Mutations in a minibinder against a ferredoxin domain

The target was a (2Fe-2S) ferredoxin domain-containing protein from Bacillota.

Target sequence: MISIEVCVGSSCHLKGARDVIDAFNNEIKHHGLERKVFLTGAFCLGKCLNGVTIKIDDELILEVTPEIVPDIFQSRVLDVLGV

Starting minibinder: QSIREIYDFFMFAVNMIQEVLNENGGFELDFDGDPDDDNFAEAMAEYVESVREHADEILDSLEDDDDKLRFRFARNMAMKGHEEYLKLLQ

The two are predicted to dock like this:
């Protein structure tokens, strides 16, 4: 089980967080990993100055956009799971 | 977590659920709880239970797989927000 948390604080990032959530859901659906990946919203993670911050297990990733989600998913989900 | 942060988090979930329902069905699950009210935790619990009670009907009514994923995500957020509020009361 891999946990992905997307910051959804009440800042100017709310619209961006929605698009990042959709991008991760699409990757989960595309690879059939609904039972291996848990995607949820998170309270402020403290690093949301210039974009959407996410947390994958214990690691923060800053300035996430929908365009880089497939690359993040490859390196932090697919490669980790050996798929 | 402050009460205001939990309320904003929970309302993100409520608004996402409302958007999915408005586009797809005619289910109406309203939340009008007030964080300044003594029964706010109960209002949150009642909303979460109503979502859970109707979840299968809602999911069956959604034709778009993306809307199903959004609904599941927002349901989990609402549950998380309620749990965090209960921890704050302890």
């Amino acid at each position: 089980m891999i946990s992905i948390e997307v910051c959804v604080g009440s800042s100017c990032h709310l619209k961006g967080a929605r698009d990042v959530i959709d991008a991760f859901n699409n990757e989960i659906k595309h690879h059939g990993l609904e039972r291996k990946v848990f995607l949820t919203g998170a309270f402020c993670l403290g690093k949301c100055l210039n974009g959407v911050t996410i947390k994958i297990d214990d690691e923060l990733i800053l300035e996430v956009t929908p365009e880089i989600v497939p690359d993040i998913f490859q390196s932090r989900v697919l490669d980790v799971l050996g798929v | 977590q402050s009460i205001r942060e939990i309320y904003d988090f929970f309302m993100f979930a409520v608004n996402m659920i409302q958007e999915v329902l408005n586009e797809n069905g005619g289910f109406e699950l309203d939340f009008d709880g007030d964080p300044d009210d003594d029964n706010f935790a109960e209002a949150m619990a009642e909303y979460v239970e109503s979502v859970r009670e109707h979840a299968d009907e809602i999911l069956d009514s959604l034709e778009d797989d993306d809307d199903k994923l959004r609904f599941r995500f927002a349901r989990n957020m609402a549950m998380k927000g309620h749990e965090e509020y209960l921890k704050l009361l302890q």

All structures, and all verdicts on whether a mutation strengthened, weakened or maintained binding, came from computation rather than measurement.

The first variant combined E5->Q, F12->E and F73->Y. In helix 1, binder E5 had grazed target F43, and F12 had rested on target V8, L14 and I21. In helix 3, F73 had covered target I21, L39, T40 and G41. The variant was predicted to bind far more weakly than the starting design, which remained the running best. No reliable bound arrangement emerged. Adding a charge and a hydroxyl at largely nonpolar contacts may have been costly, but the three effects could not be separated.

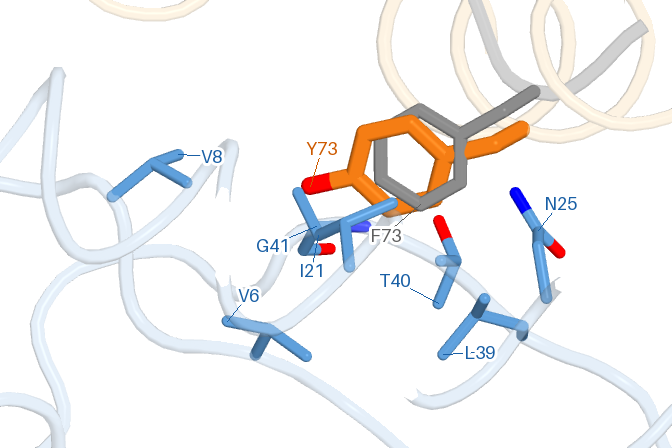
F73->Y beside target V6, V8, I21, N25, L39, T40 and G41, with the old side chain gray, the new one orange and target residues blue. Only one of the repeated predictions is pictured each time, with dashes for its possible hydrogen bonds; the text goes by what most predictions agree on, which may be fewer bonds.

F12->Y, on its own, added a hydroxyl to the ring lying against target V8, L14 and I21. Weaker binding was predicted, and the mutation was dropped. Y12 retained only L14, although binder N76 picked up target F38. In this design, the more polar ring apparently fitted the hydrophobic patch less well.

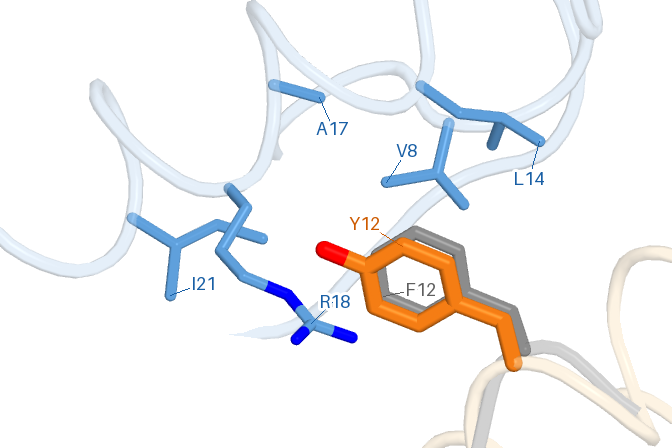
F12->Y with target V8, L14, A17, R18 and I21.

V48->A shortened a helix 2 residue that had no lasting contact with the target. Predicted binding was about the same, so the starting design stayed. A48 was also out of contact, and a new touch between binder N76 and target F38 brought no evident benefit.

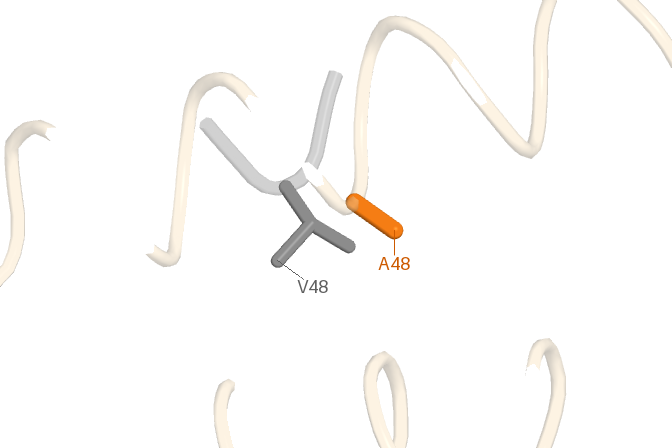
V48->A, with no target residue close enough to draw.

The next variant carried G26->L, L29->K and D65->E. Binder G26 and L29 sat in a loop off the interface, while D65 in helix 3 just brushed target K29. It was expected to be a weaker binder and was set aside. L26 and K29 of the binder made no steady target contact, and E65 still only brushed the target lysine. The contacts did not explain the loss, though replacing a flexible loop glycine can strain a fold.

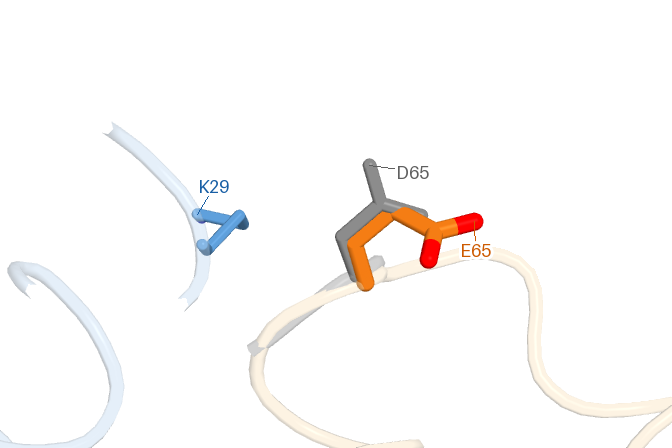
D65->E with target K29.

L69->G removed a helix 3 side chain that had leaned on target N25 and K29. This variant was predicted to bind more tightly and became the running best. The backbone of G69 hydrogen-bonded to N25, and binder D65 took over from D66 as the salt-bridge partner of K29. Meanwhile binder F12 lost target I21, and D66 came near the like-charged target D22. Glycine usually destabilizes a helix, but here losing the leucine probably let the backbone approach a polar part of the target.

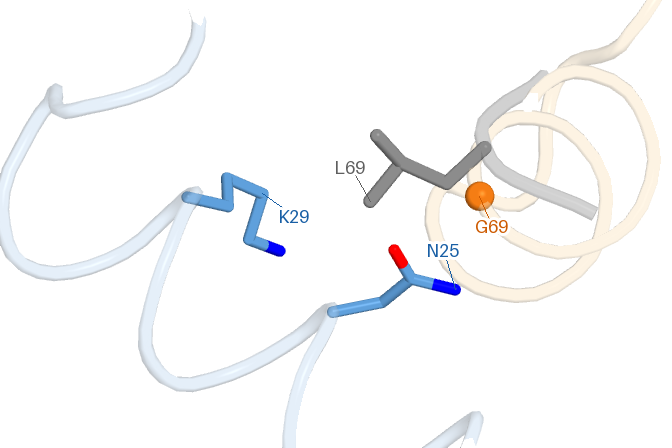
L69->G with target N25 and K29.

F12->Y was then tried in the G69 design, where F12 touched target V8 and L14. Predicted binding hardly moved, and the running best kept F12. Y12 met target V8 and H13, while binder R70 drew near the like-charged target R18. The earlier penalty did not recur, perhaps because the ring no longer had a contact with I21 to lose.

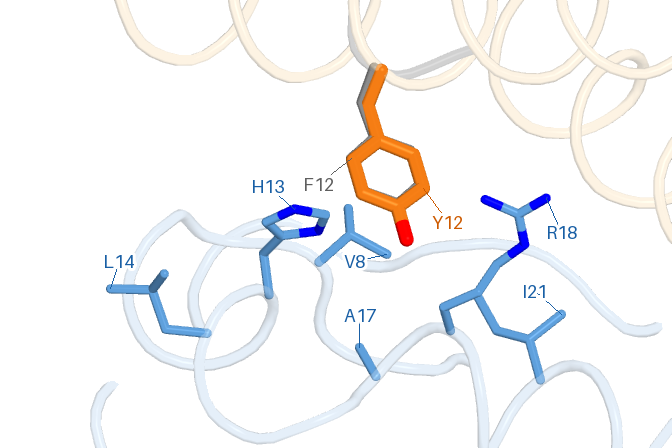
F12->Y with target V8, H13, L14, A17, R18 and I21.

D65->E lengthened the binder acid that lay against target K29 and formed a salt bridge with it. The variant was expected to bind about as well as the running best and was not adopted. E65 still touched K29 but lost the salt bridge, suggesting that this ion pair contributed little, as is common for pairs exposed to water.

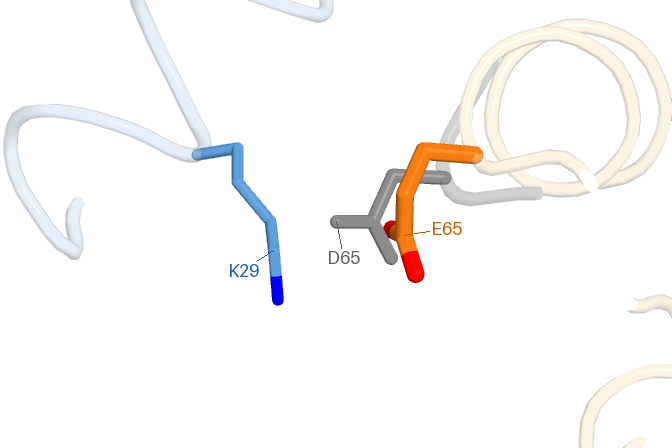
D65->E with target K29.

Three helix 1 mutations came together in E5->D, F12->M and E19->D. Binder E5 had skimmed target F43, F12 had touched target V8 and L14, and E19 had formed a salt bridge with target R18. Predicted affinity was essentially unchanged, and the running best stood. D5 still skimmed F43, M12 reached only V8, and the shorter D19 lost steady contact. Unless the effects offset one another, neither the ring at 12 nor this salt bridge was essential.

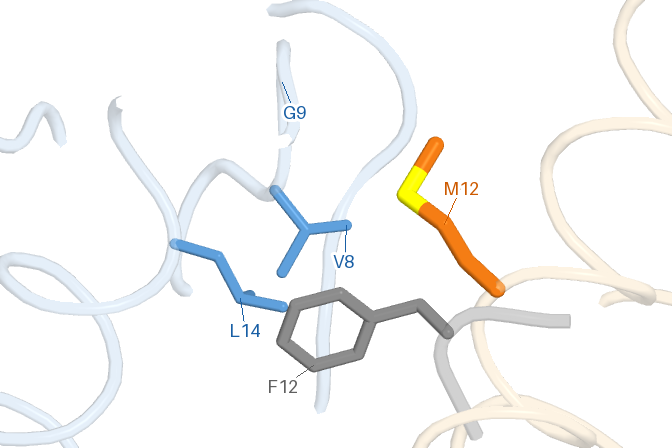
F12->M with target V8, G9 and L14.

In helix 3, F73->L was combined with K80->P and E84->A. Binder F73 had spanned target V6, I21, L39, T40 and G41. K80 had formed a salt bridge with target E5 and a hydrogen bond to the G41 backbone, and both K80 and E84 had touched target F43. The prediction was for similar binding, so none was carried forward. L73 held I21, L39 and T40, A84 still touched F43, and P80 lost contact. Binder M77 also lost contacts, but F12 gained target R18 and I21, which may have compensated.

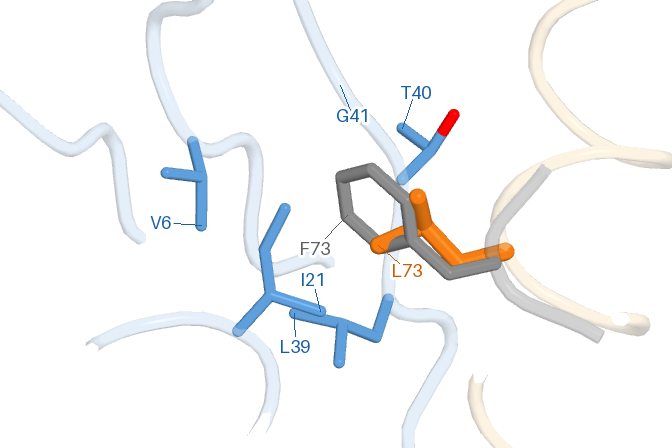
F73->L with target V6, I21, L39, T40 and G41.

E49->D shortened an acid in helix 2 that made no steady target contact. Binding was predicted to hold level, and the running best stayed. D49 kept the charge and likewise remained off the interface.

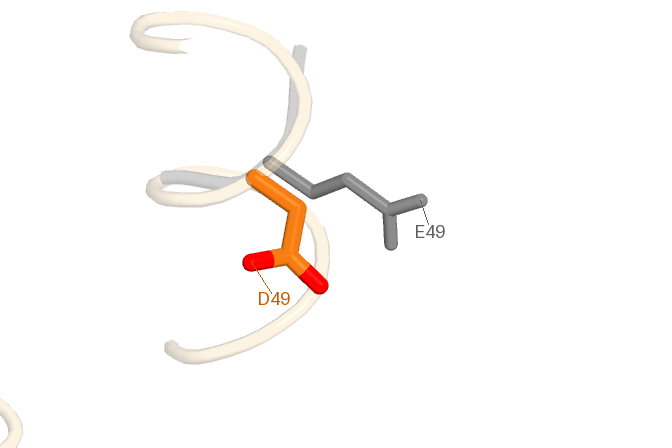
E49->D, with no target residue near enough to show.

M77->H replaced a helix 3 methionine that lay on target V8 and G41 and hydrogen-bonded through its backbone to target T40. The result was expected to be a weaker binder and was discarded. H77 touched G41 and hydrogen-bonded to its backbone, but the V8 and T40 contacts disappeared. Binder F73 also lost target V6, and K80 lost target F43. A rigid, polar ring probably fitted this spot less well than flexible, nonpolar methionine.

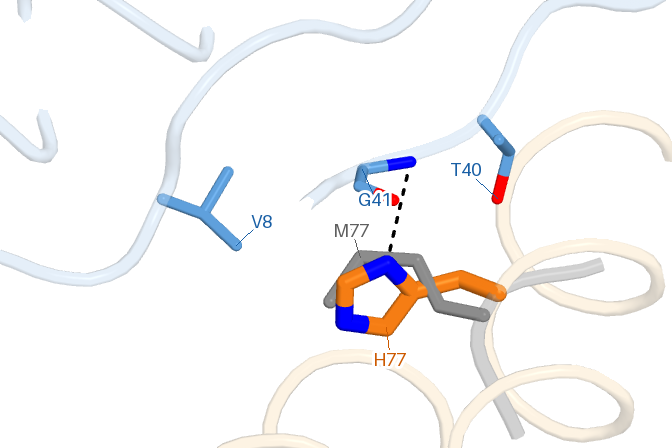
M77->H with target V8, T40 and G41.

F12->Y appeared again, now with E46->R and H54->N. Binder F12 had rested on target V8 and L14, while E46 and H54 in helix 2 had no steady target contact. Tighter binding was predicted, and all three entered the running best. Y12 kept both contacts, R46 and N54 made none, and binder R70 settled against target R18 despite their like charges. The contacts offered no clear explanation. Since F12->Y alone had been neutral in this background, the helix 2 mutations probably contributed, separately or in combination.

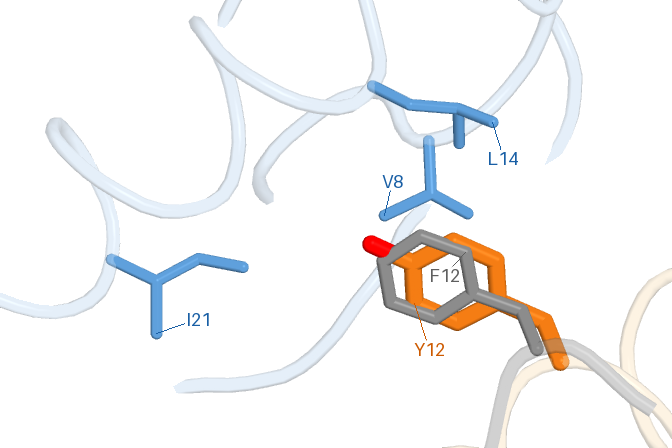
F12->Y with target V8, L14 and I21.

F9->N put a small amide in place of the helix 1 ring that covered target V8, G41, A42 and F43. The variant was predicted to bind more weakly, so F9 stayed. N9 reached only F43, and binder Q1 and I6 both lost that residue, although Y12 gained it. Asparagine was probably too small and polar to cover this surface.

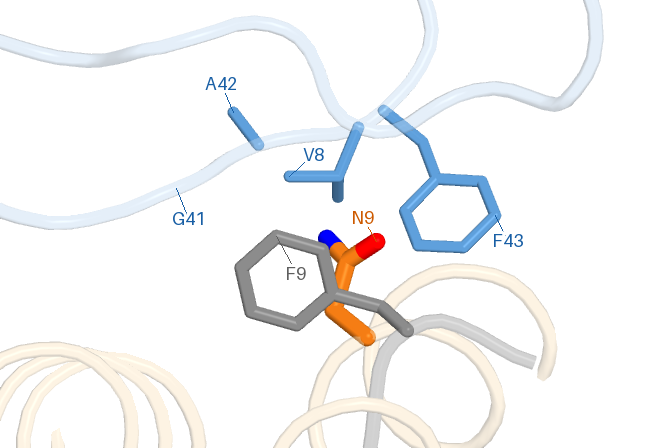
F9->N with target V8, G41, A42 and F43.

F73->W enlarged the binder ring seated on target V6, V8, I21, L39, T40 and G41. This was expected to be a much weaker binder and was not kept. W73 retained all but V6 and added a hydrogen bond to the T40 backbone, while binder K80 lost its hydrogen bond to G41. Such modest changes did not fully account for so large a drop. Crowding was a plausible cause, since the variant with tyrosine here had also fared badly and the one with leucine had not, though both carried other mutations.

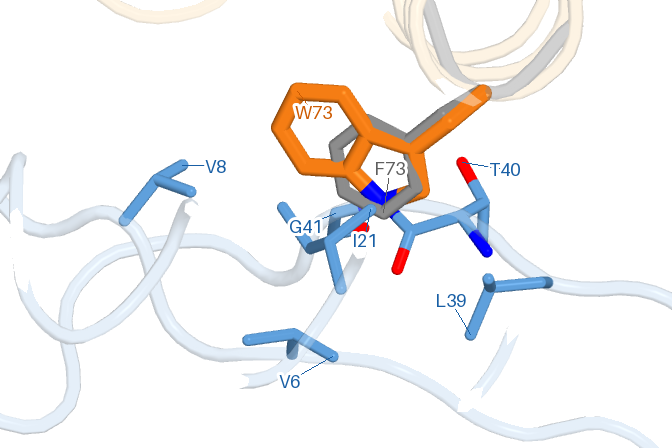
F73->W with target V6, V8, I21, L39, T40 and G41.

F9->L exchanged the ring on target V8, G41, A42 and F43 for a branched hydrophobic side chain. Binding was predicted to weaken, and the running best was retained. L9 touched just A42 and F43. Binder Q1 and K80 lost F43, and K80 also lost its hydrogen bond to G41. Taken with the asparagine result, this suggested that position 9 needed the breadth of phenylalanine as well as its nonpolar character.

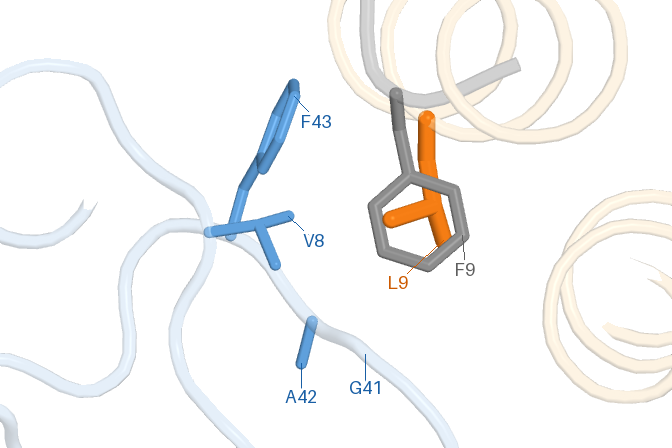
F9->L with target V8, G41, A42 and F43.

E5->L substituted a hydrophobic residue for the binder glutamate that grazed target F43. The variant was expected to be a weaker binder, and E5 remained. L5 found target C44, but binder Q1 and K80 both came away from F43. The new contact seemed to come at the expense of the existing fit.

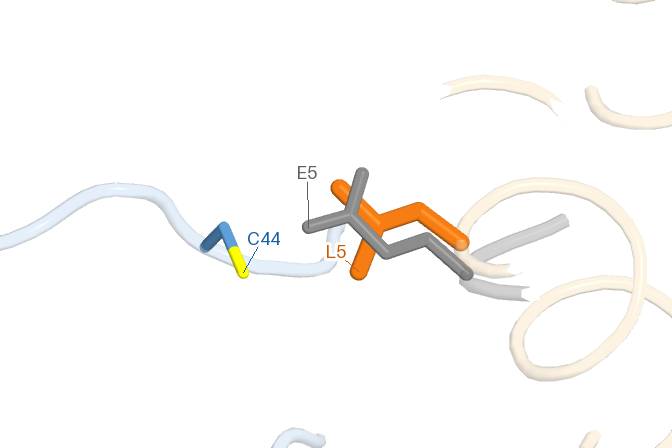
E5->L with target C44.

Another variant joined Y12->S, D65->E and E84->R. Binder Y12 had touched target V8 and L14, D65 had formed a salt bridge with target K29, and E84 had lain against target F43. Predicted binding stayed about level, leaving the running best in place. S12 made no steady contact, E65 preserved the salt bridge, R84 still touched F43, and binder D66 now met target D22. Barring compensation, position 12 could do without a ring, and position 84 accepted either charge.

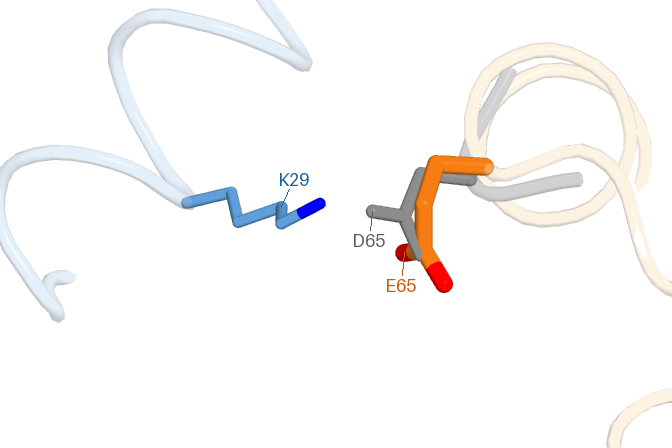
D65->E with target K29.

E5->W placed a large aromatic residue where the binder glutamate had lightly touched target F43. It was predicted to bind more weakly and was left behind. W5 and binder Y12 both gained packing against F43, but Q1 and I6 lost it, and F9 lost target V8. As with leucine, a hydrophobic residue here appeared to displace useful neighboring contacts.

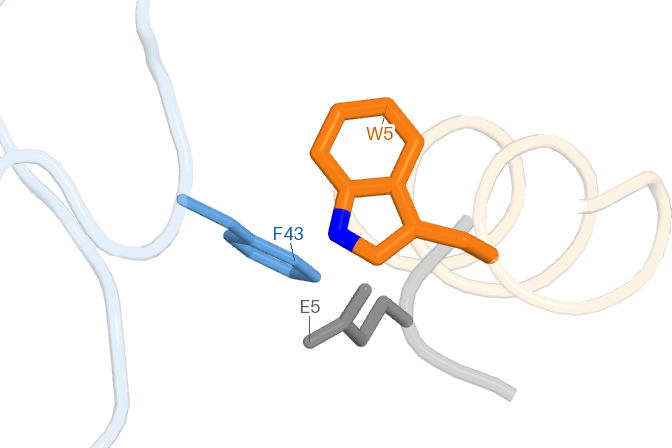
E5->W with target F43.

A78->I enlarged a helix 3 residue that had no steady target contact. The variant was expected to be a stronger binder and became the running best. I78 made no target contact either, but binder D66 was no longer close to the like-charged target D22. Reduced repulsion or better packing within the binder might have helped, though the contacts did not settle the cause.

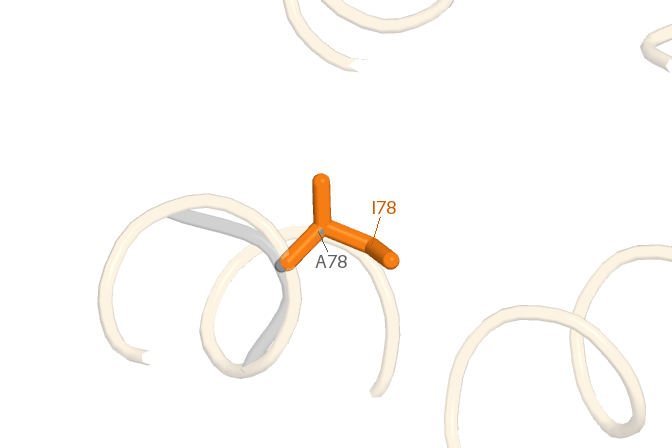
A78->I, with no target residue within drawing range.

The best design overall carried F12->Y, E46->R, H54->N, L69->G and A78->I. It was predicted to bind far more tightly than the starting design, with a confidently modelled interface.

Final sequence: QSIREIYDFFMYAVNMIQEVLNENGGFELDFDGDPDDDNFAEAMARYVESVRENADEILDSLEDDDDKGRFRFARNMIMKGHEEYLKLLQ

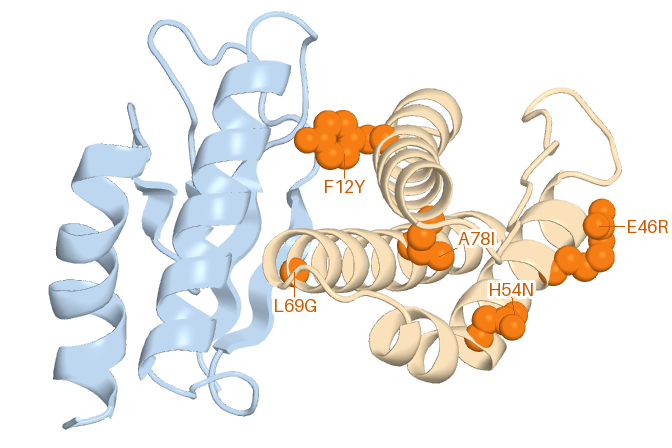
The whole final complex, with the target pale blue, the binder pale orange and side chains that differ from the start as orange spheres.

Against this target, the predictions favored a nonpolar center covering target V8, I21 and the stretch from L39 to F43. On the binder, that meant phenylalanine at 9, methionine rather than histidine at 77, and phenylalanine at 73, where leucine was tolerated in one combination. They also favored glycine at 69, whose backbone could reach target N25, and an acid over a bulky hydrophobic residue at 5. Away from the contact surface, they preferred isoleucine at 78, and R46 and N54 as introduced together with Y12.

Position 12 was fairly permissive once G69 was present, and the salt bridges from binder 19, 65 and 80 each disappeared in some variant without a predicted net loss. The changes to avoid, by these predictions, were a smaller side chain at 9, a larger ring at 73, and new contacts that disturbed the existing packing around target V8 and F43.